User: The target is a bacterial AMP-binding enzyme C-terminal domain-containing protein.

Target sequence: MIISGGENIYCAELENAIAEHPWVREVAVIGRPDERWGQVPVAVVAVAPEGGLSLRELTGFLTGRLASFKLPKDLVVLPGLPRNAGGKVDKGVLRAQDEASAPAPA

Starting minibinder: SDRAAFRGYSRDRLEDYLVVVANDLIGLEERAGRHRARVARNRREGGRVSEAQRRAERAQMQRIESMRREELLDFLAVRDLLRAQ

Computed backbone of the complex, before any changes:
């Protein structure tokens, strides 16, 4: 669960909706710390075909499927999502990668 | 300034962010509406509203409005940068 701007956002709901996009092969939603929102949802996807998926296209697809406050605020496209020994997507690895890539706070 | 925060963004990234902020503004307006409706309902259905509850209601609206102002500044900054391209 992500708390963004005081609203509860459930990762599974976003993941299920994003997985319906025809280009999305794998999806995981993580929370990213944010000064304004506390946390924001970030969609991390692996896509096929190799054509890019933009945040604008994903947002257009999700509009009407999810309330506006639940929409992801960023999209990260990877060749494949890291998995733990149990075969599940390793969100700890994804959060660590995202933290290493995030711009410094203003 | 907000414009400095977006310096160096590609046109595609600016356009993506403009959509994000536009959706943020819609969501914050909807939240303000739900909050106002909840406050009004509580006064019709409940008994007396405590001072602590009144403070919480005001604080929540203030947070929503503060966030709206910040998002609007980002929207305007990104829009201006897009127009300059």
């Amino acid at each position: 669960m992500i708390i963004s701007g005081g609203e509860n956002i459930y990762c599974a709901e976003l993941e299920n909706a994003i997985a319906e996009h025809p280009w999305v092969r794998e999806v995981a939603v993580i929370g990213r710390p944010d000064e304004r929102w506390g946390q924001v949802p970030v969609a991390v996807v692996a896509v096929a075909p190799e054509g890019g998926l933009s945040l604008r296209e994903l947002t257009g697809f999700l509009t009407g499927r999810l309330a506006s406050f639940k929409l992801p605020k960023d999209l990260v496209v990877l060749p494949g999502l890291p998995r733990n020994a149990g075969g599940k997507v390793d969100k700890g690895v994804l959060r660590a990668q995202d933290e290493a890539s995030a711009p410094a706070p203003a | 300034s907000d414009r400095a925060a977006f310096r160096g963004y590609s046109r595609d990234r600016l356009e993506d962010y403009l959509v994000v902020v536009a959706n943020d503004l819609i969501g914050l307006e909807e939240r303000a509406g739900r909050h106002r409706a909840r406050v009004a309902r509580n006064r019709r259905e409940g008994g007396r509203v405590s001072e602590a509850q009144r403070r919480a209601e005001r604080a929540q609206m203030q947070r929503i409005e503060s966030m709206r102002r910040e998002e609007l500044l980002d929207f305007l900054a990104v829009r201006d940068l897009l127009r300059a391209q």

All structures and effects discussed here are computational predictions, assessed at the interface rather than measured.

What does p.Asn23Tyr + p.Leu28Phe + p.Glu70Lys + p.Glu71Asp do to the binder?

Expert: On binder helix 2, Asn23 touches target Leu71 and Leu28 touches target Trp37. On helix 3, both glutamates form salt bridges with target Arg36, and Glu71 also hydrogen-bonds to Trp37. The candidate is predicted to be strongly deleterious. Both new rings make contact, but Lys70 loses its salt bridge and the shorter Asp71 loses Trp37. A positive charge beside Arg36 probably contributes.

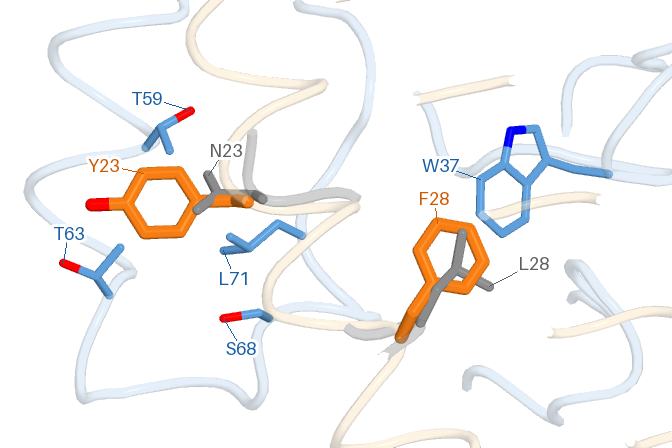
Binder p.Asn23Tyr + p.Leu28Phe, with old side chains gray, new ones orange, and target residues including Trp37, Thr59 and Leu71 blue. Dashes in these pictures mark polar contacts in a single prediction; some don't hold up in repeat predictions, and the text doesn't count them.

User: What about p.Asp12Tyr + p.Asn23Gln + p.Glu70Ser?

Expert: In the starting binder, Asp12 on helix 2 pairs with target Arg56, while Asn23 and Glu70 meet target Leu71 and Arg36. The modelled interaction gets much weaker. Gln23 adds a hydrogen bond to target Ser68, but losing both salt bridges likely outweighs it.

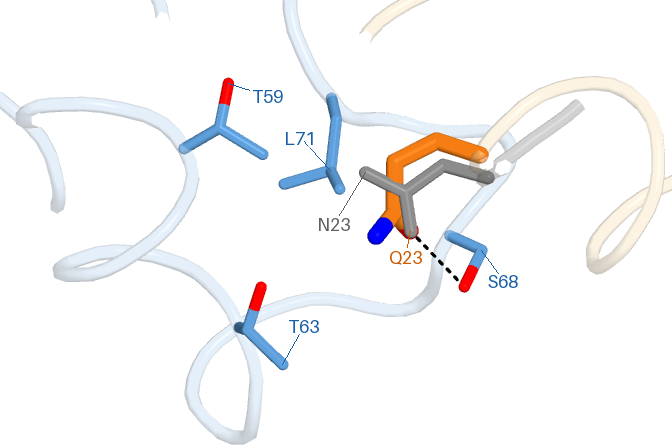
Binder p.Asn23Gln with target Thr59, Ser68 and Leu71.

User: And p.Tyr17Leu + p.Asp24Val + p.Glu30Asp + p.Arg34Glu?

Expert: Along helix 2, Tyr17 and Glu30 graze target Arg36 and Ser68, while Asp24 and Arg34 pair with target Lys73 and Glu7. This is predicted to diminish binding greatly. Both charge pairs disappear, Val24 meets target Ser68 and Phe69, and the binder shifts, loosening its hold on target Arg56. Those pairs may keep the helix aligned.

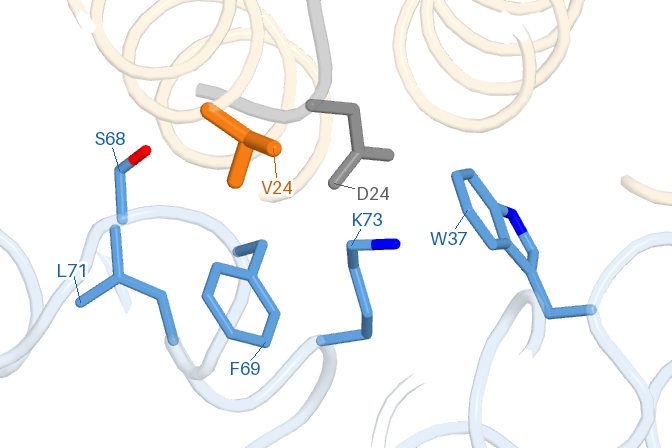
Binder p.Asp24Val with target Trp37, Ser68, Phe69 and Lys73.

User: How does p.Asp12Glu + p.Asn23Gln + p.Arg31Lys + p.Arg34Ile fare?

Expert: Binder Arg31 hydrogen-bonds to the backbone of target Gly5, and the other three contact target Arg56, Leu71 and Glu7. The candidate is predicted to be deleterious. Lys31 takes over the Glu7 salt bridge, but Ile34 finds no steady partner and Glu12 only brushes Arg56, which may explain the decline.

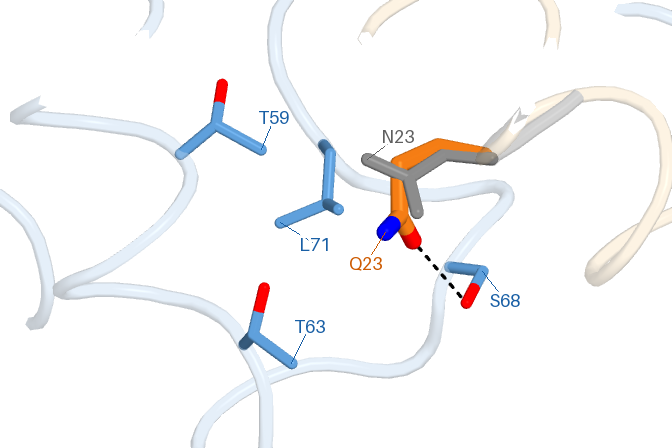
Binder p.Asn23Gln beside target Thr59, Ser68 and Leu71.

User: What happens with p.Glu15Leu + p.Arg31Ile + p.His35Asn + p.Gln60Arg?

Expert: Binder Glu15 pairs with target Arg56 and Arg31 bonds to target Gly5, while His35 and Gln60 have no stable partners. This is predicted to boost binding greatly, making it the best design so far. Ile31 rests against target Glu7 and Phe69, and Arg60 reaches from helix 3 to pair with Glu7. Leu15 still touches Arg56, and binder Glu30 gains target Ala67 and Ser68. Nonpolar packing beside a new salt bridge is a plausible cause, though no substitution is isolated.

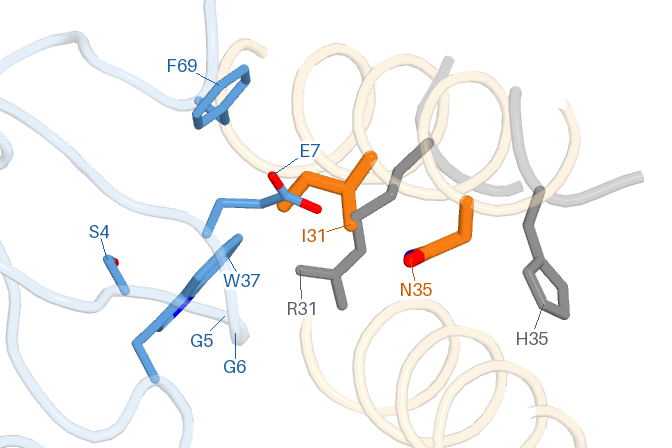
Binder p.Arg31Ile + p.His35Asn with target Gly5, Glu7 and Phe69.

User: Building on that, what about p.Gly8Ala + p.Arg34Ile + p.Glu65Gln?

Expert: Binder Arg34 pairs with target Glu7 and touches target Phe69. Gly8 on helix 1 and Glu65 on helix 3 make no lasting contact. The candidate is predicted to be beneficial and becomes the best design so far. Ile34 keeps only Phe69, and its salt bridge may be dispensable now that binder Arg60 serves Glu7. Ala8 and Gln65 stay off the interface, although alanine could stabilize its helix.

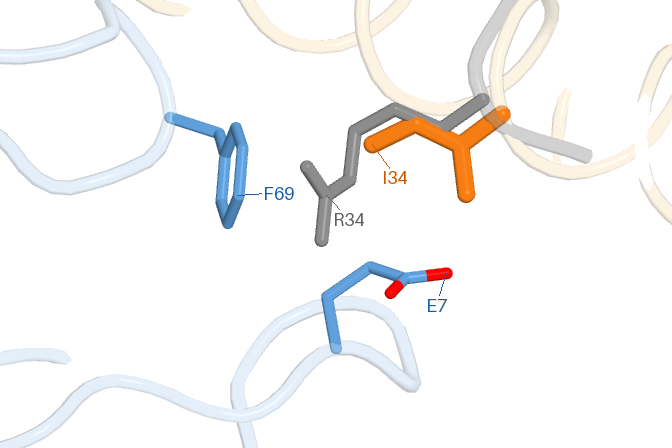
Binder p.Arg34Ile with target Glu7 and Phe69.

User: From there, what does p.Ala4Glu + p.Ala8Ser + p.Asn23Gln + p.Arg55Glu do?

Expert: Of these binder residues, only Asn23 has a steady partner, target Leu71. The candidate is predicted to be neutral and is not kept. Gln23 again hydrogen-bonds to target Ser68, but such a bond may do little more than replace one with water.

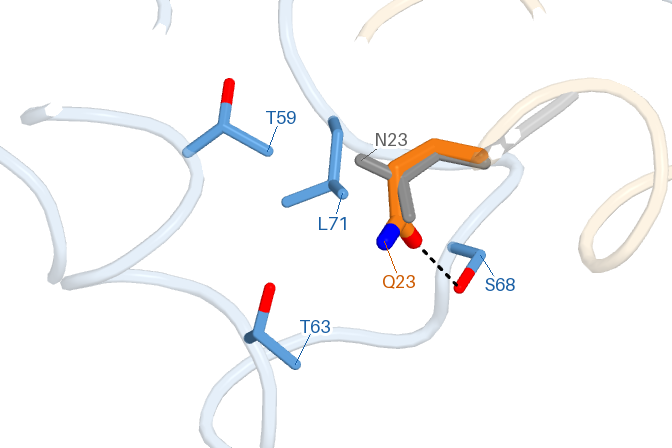
Binder p.Asn23Gln near target Thr59, Ser68 and Leu71.

User: And p.Leu15Asp + p.Gly27Arg + p.Asn35Phe?

Expert: On helix 2, Leu15 lies against target Arg56, Gly27 skims target Ser68 and Phe69, and Asn35 is unengaged. The modelled interaction gets far weaker. Arg27 meets target Trp37 and Phe69 but sits near the like-charged target Lys73, and the binder shifts, losing contacts with Arg56. Bulk and repulsion in place of glycine probably displace the helix.

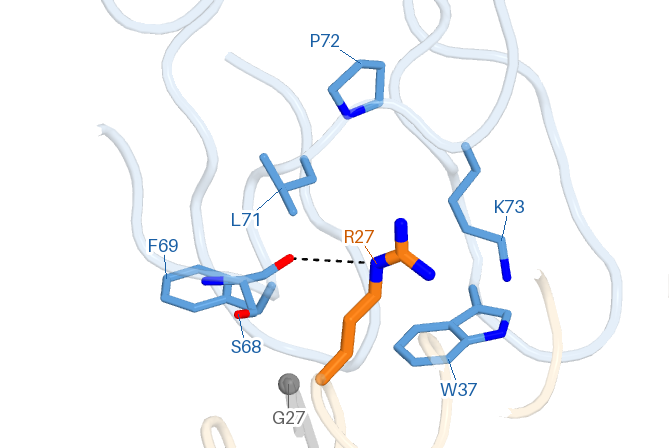
Binder p.Gly27Arg with target Trp37, Phe69 and Lys73.

User: What about p.Asp16Pro + p.Gly27Ala + p.Glu71Ile?

Expert: Binder Asp16 holds target Arg56 by both side chain and backbone, Gly27 skims the surface, and Glu71 bonds to target Arg36 and Trp37. This is predicted to be highly deleterious. Ala27 touches target Ser68 and Phe69, but Pro16 loses contact and Ile71 merely leans on Arg36. Two polar anchors are gone, and proline may also distort helix 2.

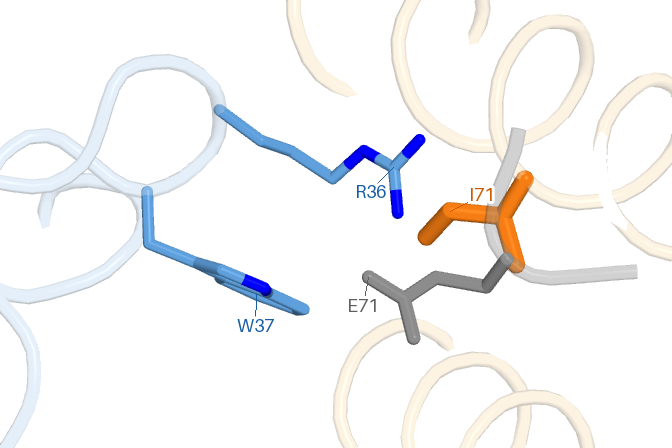
Binder p.Glu71Ile with target Arg36 and Trp37.

User: How does p.Asp12Glu + p.Ile34Glu + p.Glu70Asp + p.Arg79Leu compare?

Expert: Binder Asp12, Ile34 and Glu70 contact target Arg56, Phe69 and Arg36 respectively, while Arg79 is unengaged. The candidate is predicted to diminish binding. The swapped acids keep their contacts, but Glu34 loses Phe69. A carboxylate likely suits neither that ring nor the nearby target Glu7.

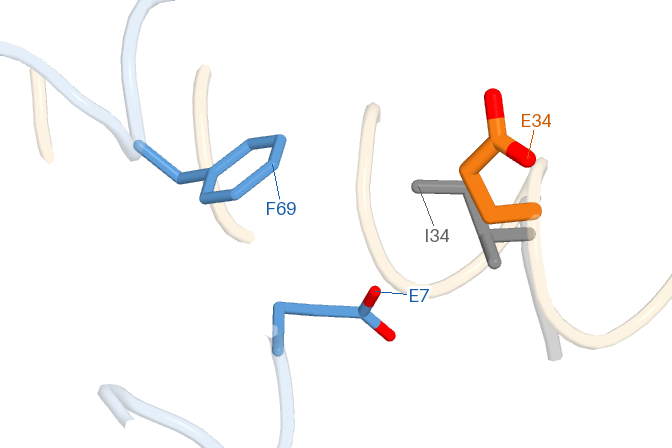
Binder p.Ile34Glu with target Glu7 and Phe69.

User: What follows from p.Leu15Glu + p.Gly46Asn + p.Arg60His?

Expert: Binder Leu15 touches target Arg56, Gly46 sits in a loop without contacts, and Arg60 engages target Gly5, Gly6 and Glu7. The modelled interaction is essentially unchanged, so the best design so far stays. His60 barely reaches the glycines, while Glu15 regains its salt bridge to Arg56. The loss and gain may cancel.

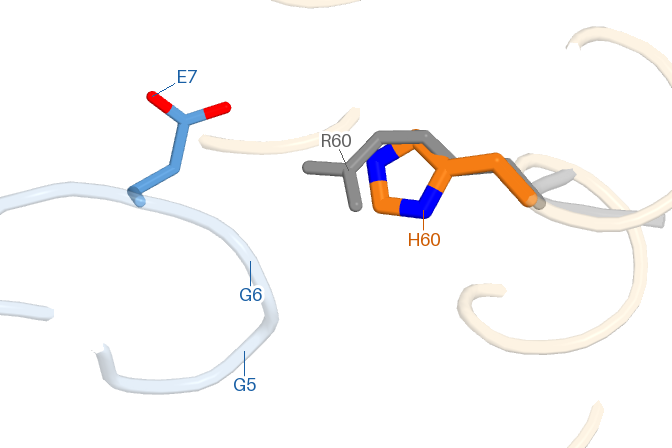
Binder p.Arg60His with target Gly5, Gly6 and Glu7.

User: And p.Asp12Glu + p.Asn23Gln + p.Ile31Lys + p.Ala77Val?

Expert: Binder Ile31 sits against target Glu7 and Phe69, Asp12 and Asn23 meet target Arg56 and Leu71, and Ala77 has no partner. This is predicted to be strongly deleterious. The substituted positions keep their neighbours, but binder Glu30 loses Phe69 and binder Arg38 loses its salt bridge to Glu7. Lys31 may unsettle this patch, though the contacts only partly explain so large a drop.

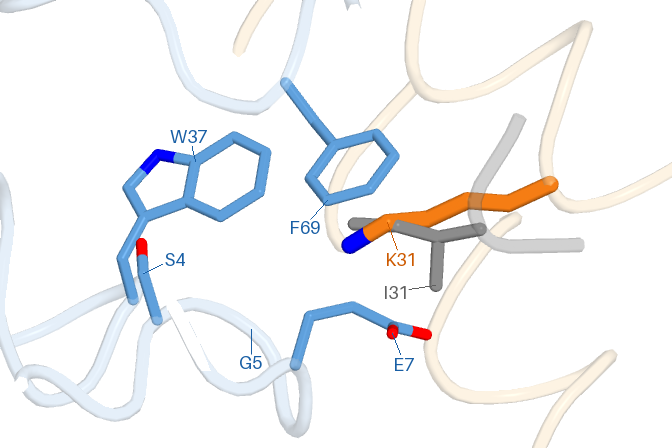
Binder p.Ile31Lys with target Gly5, Glu7 and Phe69.

User: What about p.Leu15Tyr + p.Ile34Val + p.Arg60Gln?

Expert: These binder residues contact target Arg56, Phe69 and the Gly5 to Glu7 stretch, respectively. The modelled interaction gets weaker. Tyr15 retains Arg56, but the smaller Val34 loses Phe69 and the uncharged Gln60 only grazes Gly5. Apparently nothing offsets these losses.

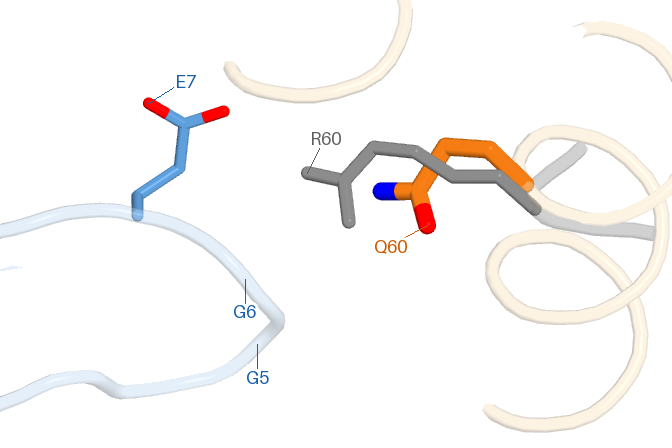
Binder p.Arg60Gln with target Gly5, Gly6 and Glu7.

User: What does p.Leu15Lys + p.Asn23Phe + p.Asp74Pro do?

Expert: Binder Leu15 and Asn23 touch target Arg56 and Leu71, and Asp74 on helix 3 pairs with target Arg36. The candidate is predicted to diminish binding sharply. No reliable arrangement of the complex emerges, so new contacts are unknown. Proline in a helix, lysine near Arg56 and a bulky ring at position 23 are all possible causes.

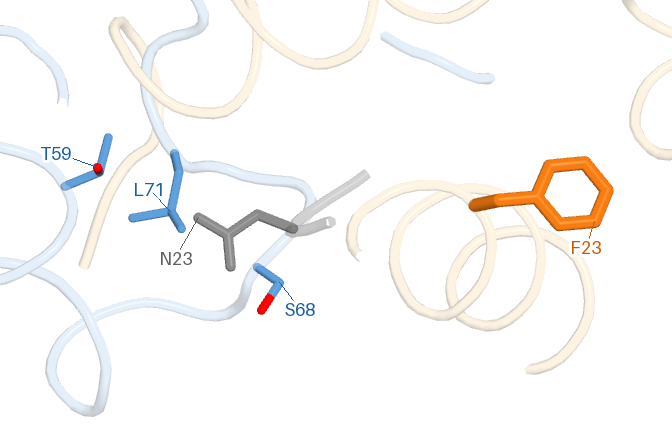
Binder p.Asn23Phe, overlaid on the earlier design's pose, with target Thr59, Ser68 and Leu71.

User: How about p.Tyr17Trp + p.Val21Leu + p.Gln62Arg?

Expert: Binder Tyr17 brushes target Arg36, while Val21 and Gln62 lack steady contacts. This is predicted to be neutral and is not carried forward. Trp17 just reaches target Lys73, and binder Asn35 gains a hydrogen bond to target Glu7. The substituted positions seem too peripheral to matter much.

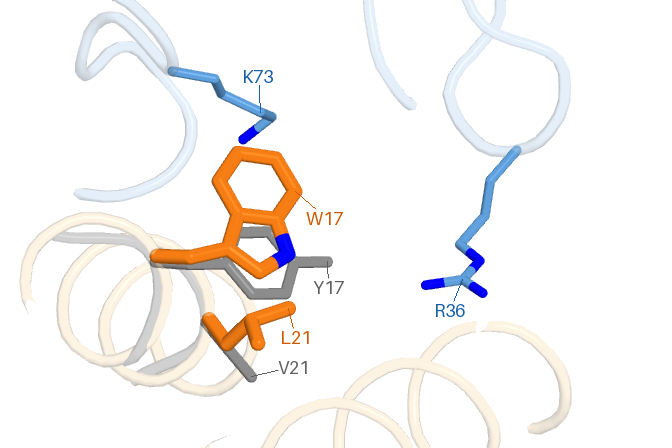
Binder p.Tyr17Trp + p.Val21Leu with target Arg36 and Lys73.

User: And p.Gly27Ser + p.Glu30Arg + p.Asp74Asn?

Expert: Binder Gly27 lies close to target Ser68 and Phe69, Glu30 hydrogen-bonds to their backbone, and Asp74 pairs with target Arg36. The modelled interaction gets much weaker. Ser27 makes its own bonds to Ser68 and Phe69, but Arg30 only touches Phe69 and Asn74 loses the salt bridge. Removing both acids probably costs more than serine returns.

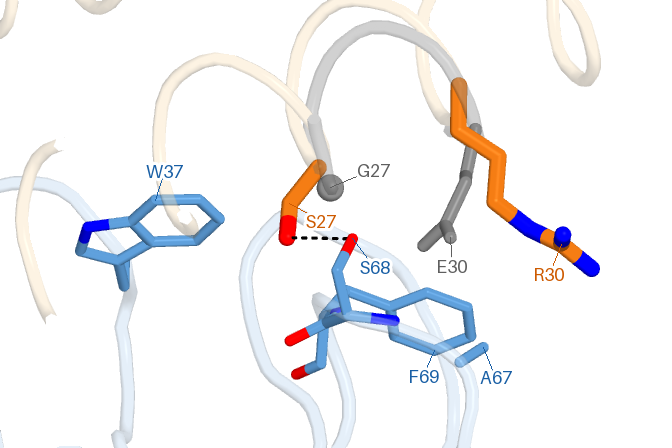
Binder p.Gly27Ser + p.Glu30Arg with target Ala67, Ser68 and Phe69.

User: What happens with p.Asn23Thr + p.Glu30Phe + p.Arg60Tyr?

Expert: Binder Asn23 touches target Leu71, Glu30 grips target Ala67 to Phe69, and Arg60 holds target Gly5 to Glu7. This is predicted to be severely deleterious. The binder cannot be placed with confidence, so any explanation is tentative, but aromatic rings are unlikely to reproduce the bonds those charged side chains make.

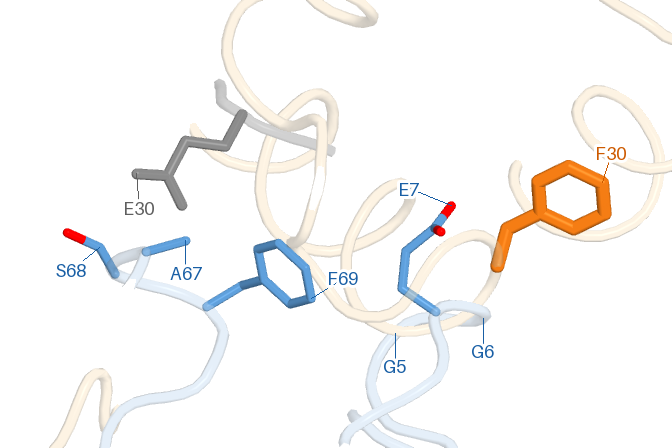
Binder p.Glu30Phe, overlaid on the earlier design's pose, with target Ala67, Ser68 and Phe69.

User: What about p.Leu15Arg + p.Asp16Leu + p.Arg60Met + p.Glu71Arg?

Expert: Binder Leu15 and Asp16 engage target Arg56, Arg60 pairs with target Glu7, and Glu71 bonds to target Arg36 and Trp37. The candidate is predicted to diminish binding greatly. Arg15 has no stable contact, Leu16 and Met60 barely reach the target, and Arg71 puts positive charge beside Arg36. Broken charge pairing across all three patches is the likely reason.

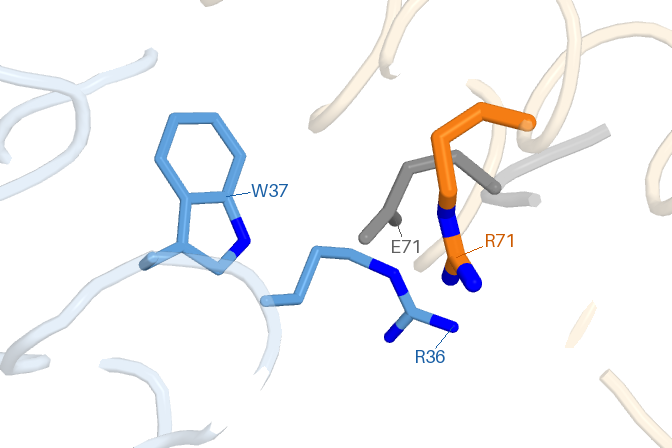
Binder p.Glu71Arg with target Arg36 and Trp37.

User: Which design is best overall, and what does this target want?

Expert: The sixth candidate is best, and is predicted to bind far better than the starting design. It carries p.Gly8Ala + p.Glu15Leu + p.Arg31Ile + p.Arg34Ile + p.His35Asn + p.Gln60Arg + p.Glu65Gln.

Final sequence: SDRAAFRAYSRDRLLDYLVVVANDLIGLEEIAGINRARVARNRREGGRVSEAQRRAERARMQRIQSMRREELLDFLAVRDLLRAQ

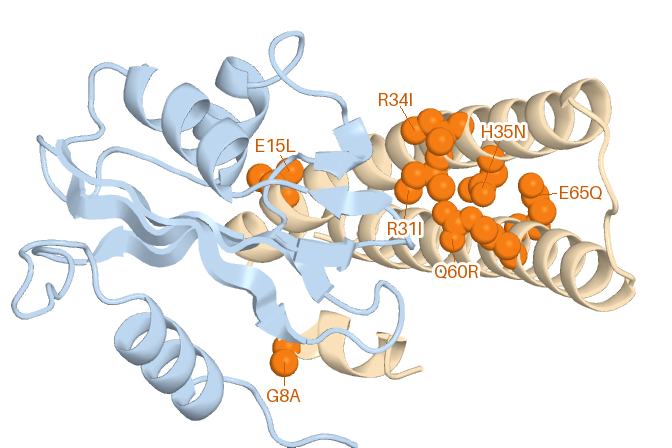
The whole final complex, with the target pale blue, the binder pale orange and side chains that differ from the start as orange spheres.

Its interface is confidently modelled, although preferences at single positions are inferred from grouped substitutions. The predictions favor binder acids facing the target's positive residues: Asp12 and Asp16 at target Arg56, Asp24 at target Lys73, and Glu70, Glu71 and Asp74 around target Arg36. They also favor binder Glu30 against the backbone of target Ser68 and Phe69.

Nonpolar side chains suit the target's aromatic rings, with binder Ile31 and Ile34 on target Phe69, and binder Leu28 and Met67 on target Trp37. Binder Arg60 and Arg38 supply positive charge for target Glu7. Position 15 appears to accept leucine or glutamate, and position 23 asparagine or glutamine, while position 27 seems safest as glycine.

The predictions disfavor removing the acidic anchors, placing positive charge beside target Arg36, Arg56 or Lys73, replacing those isoleucines with charged or smaller residues, and putting proline in the contacting helices.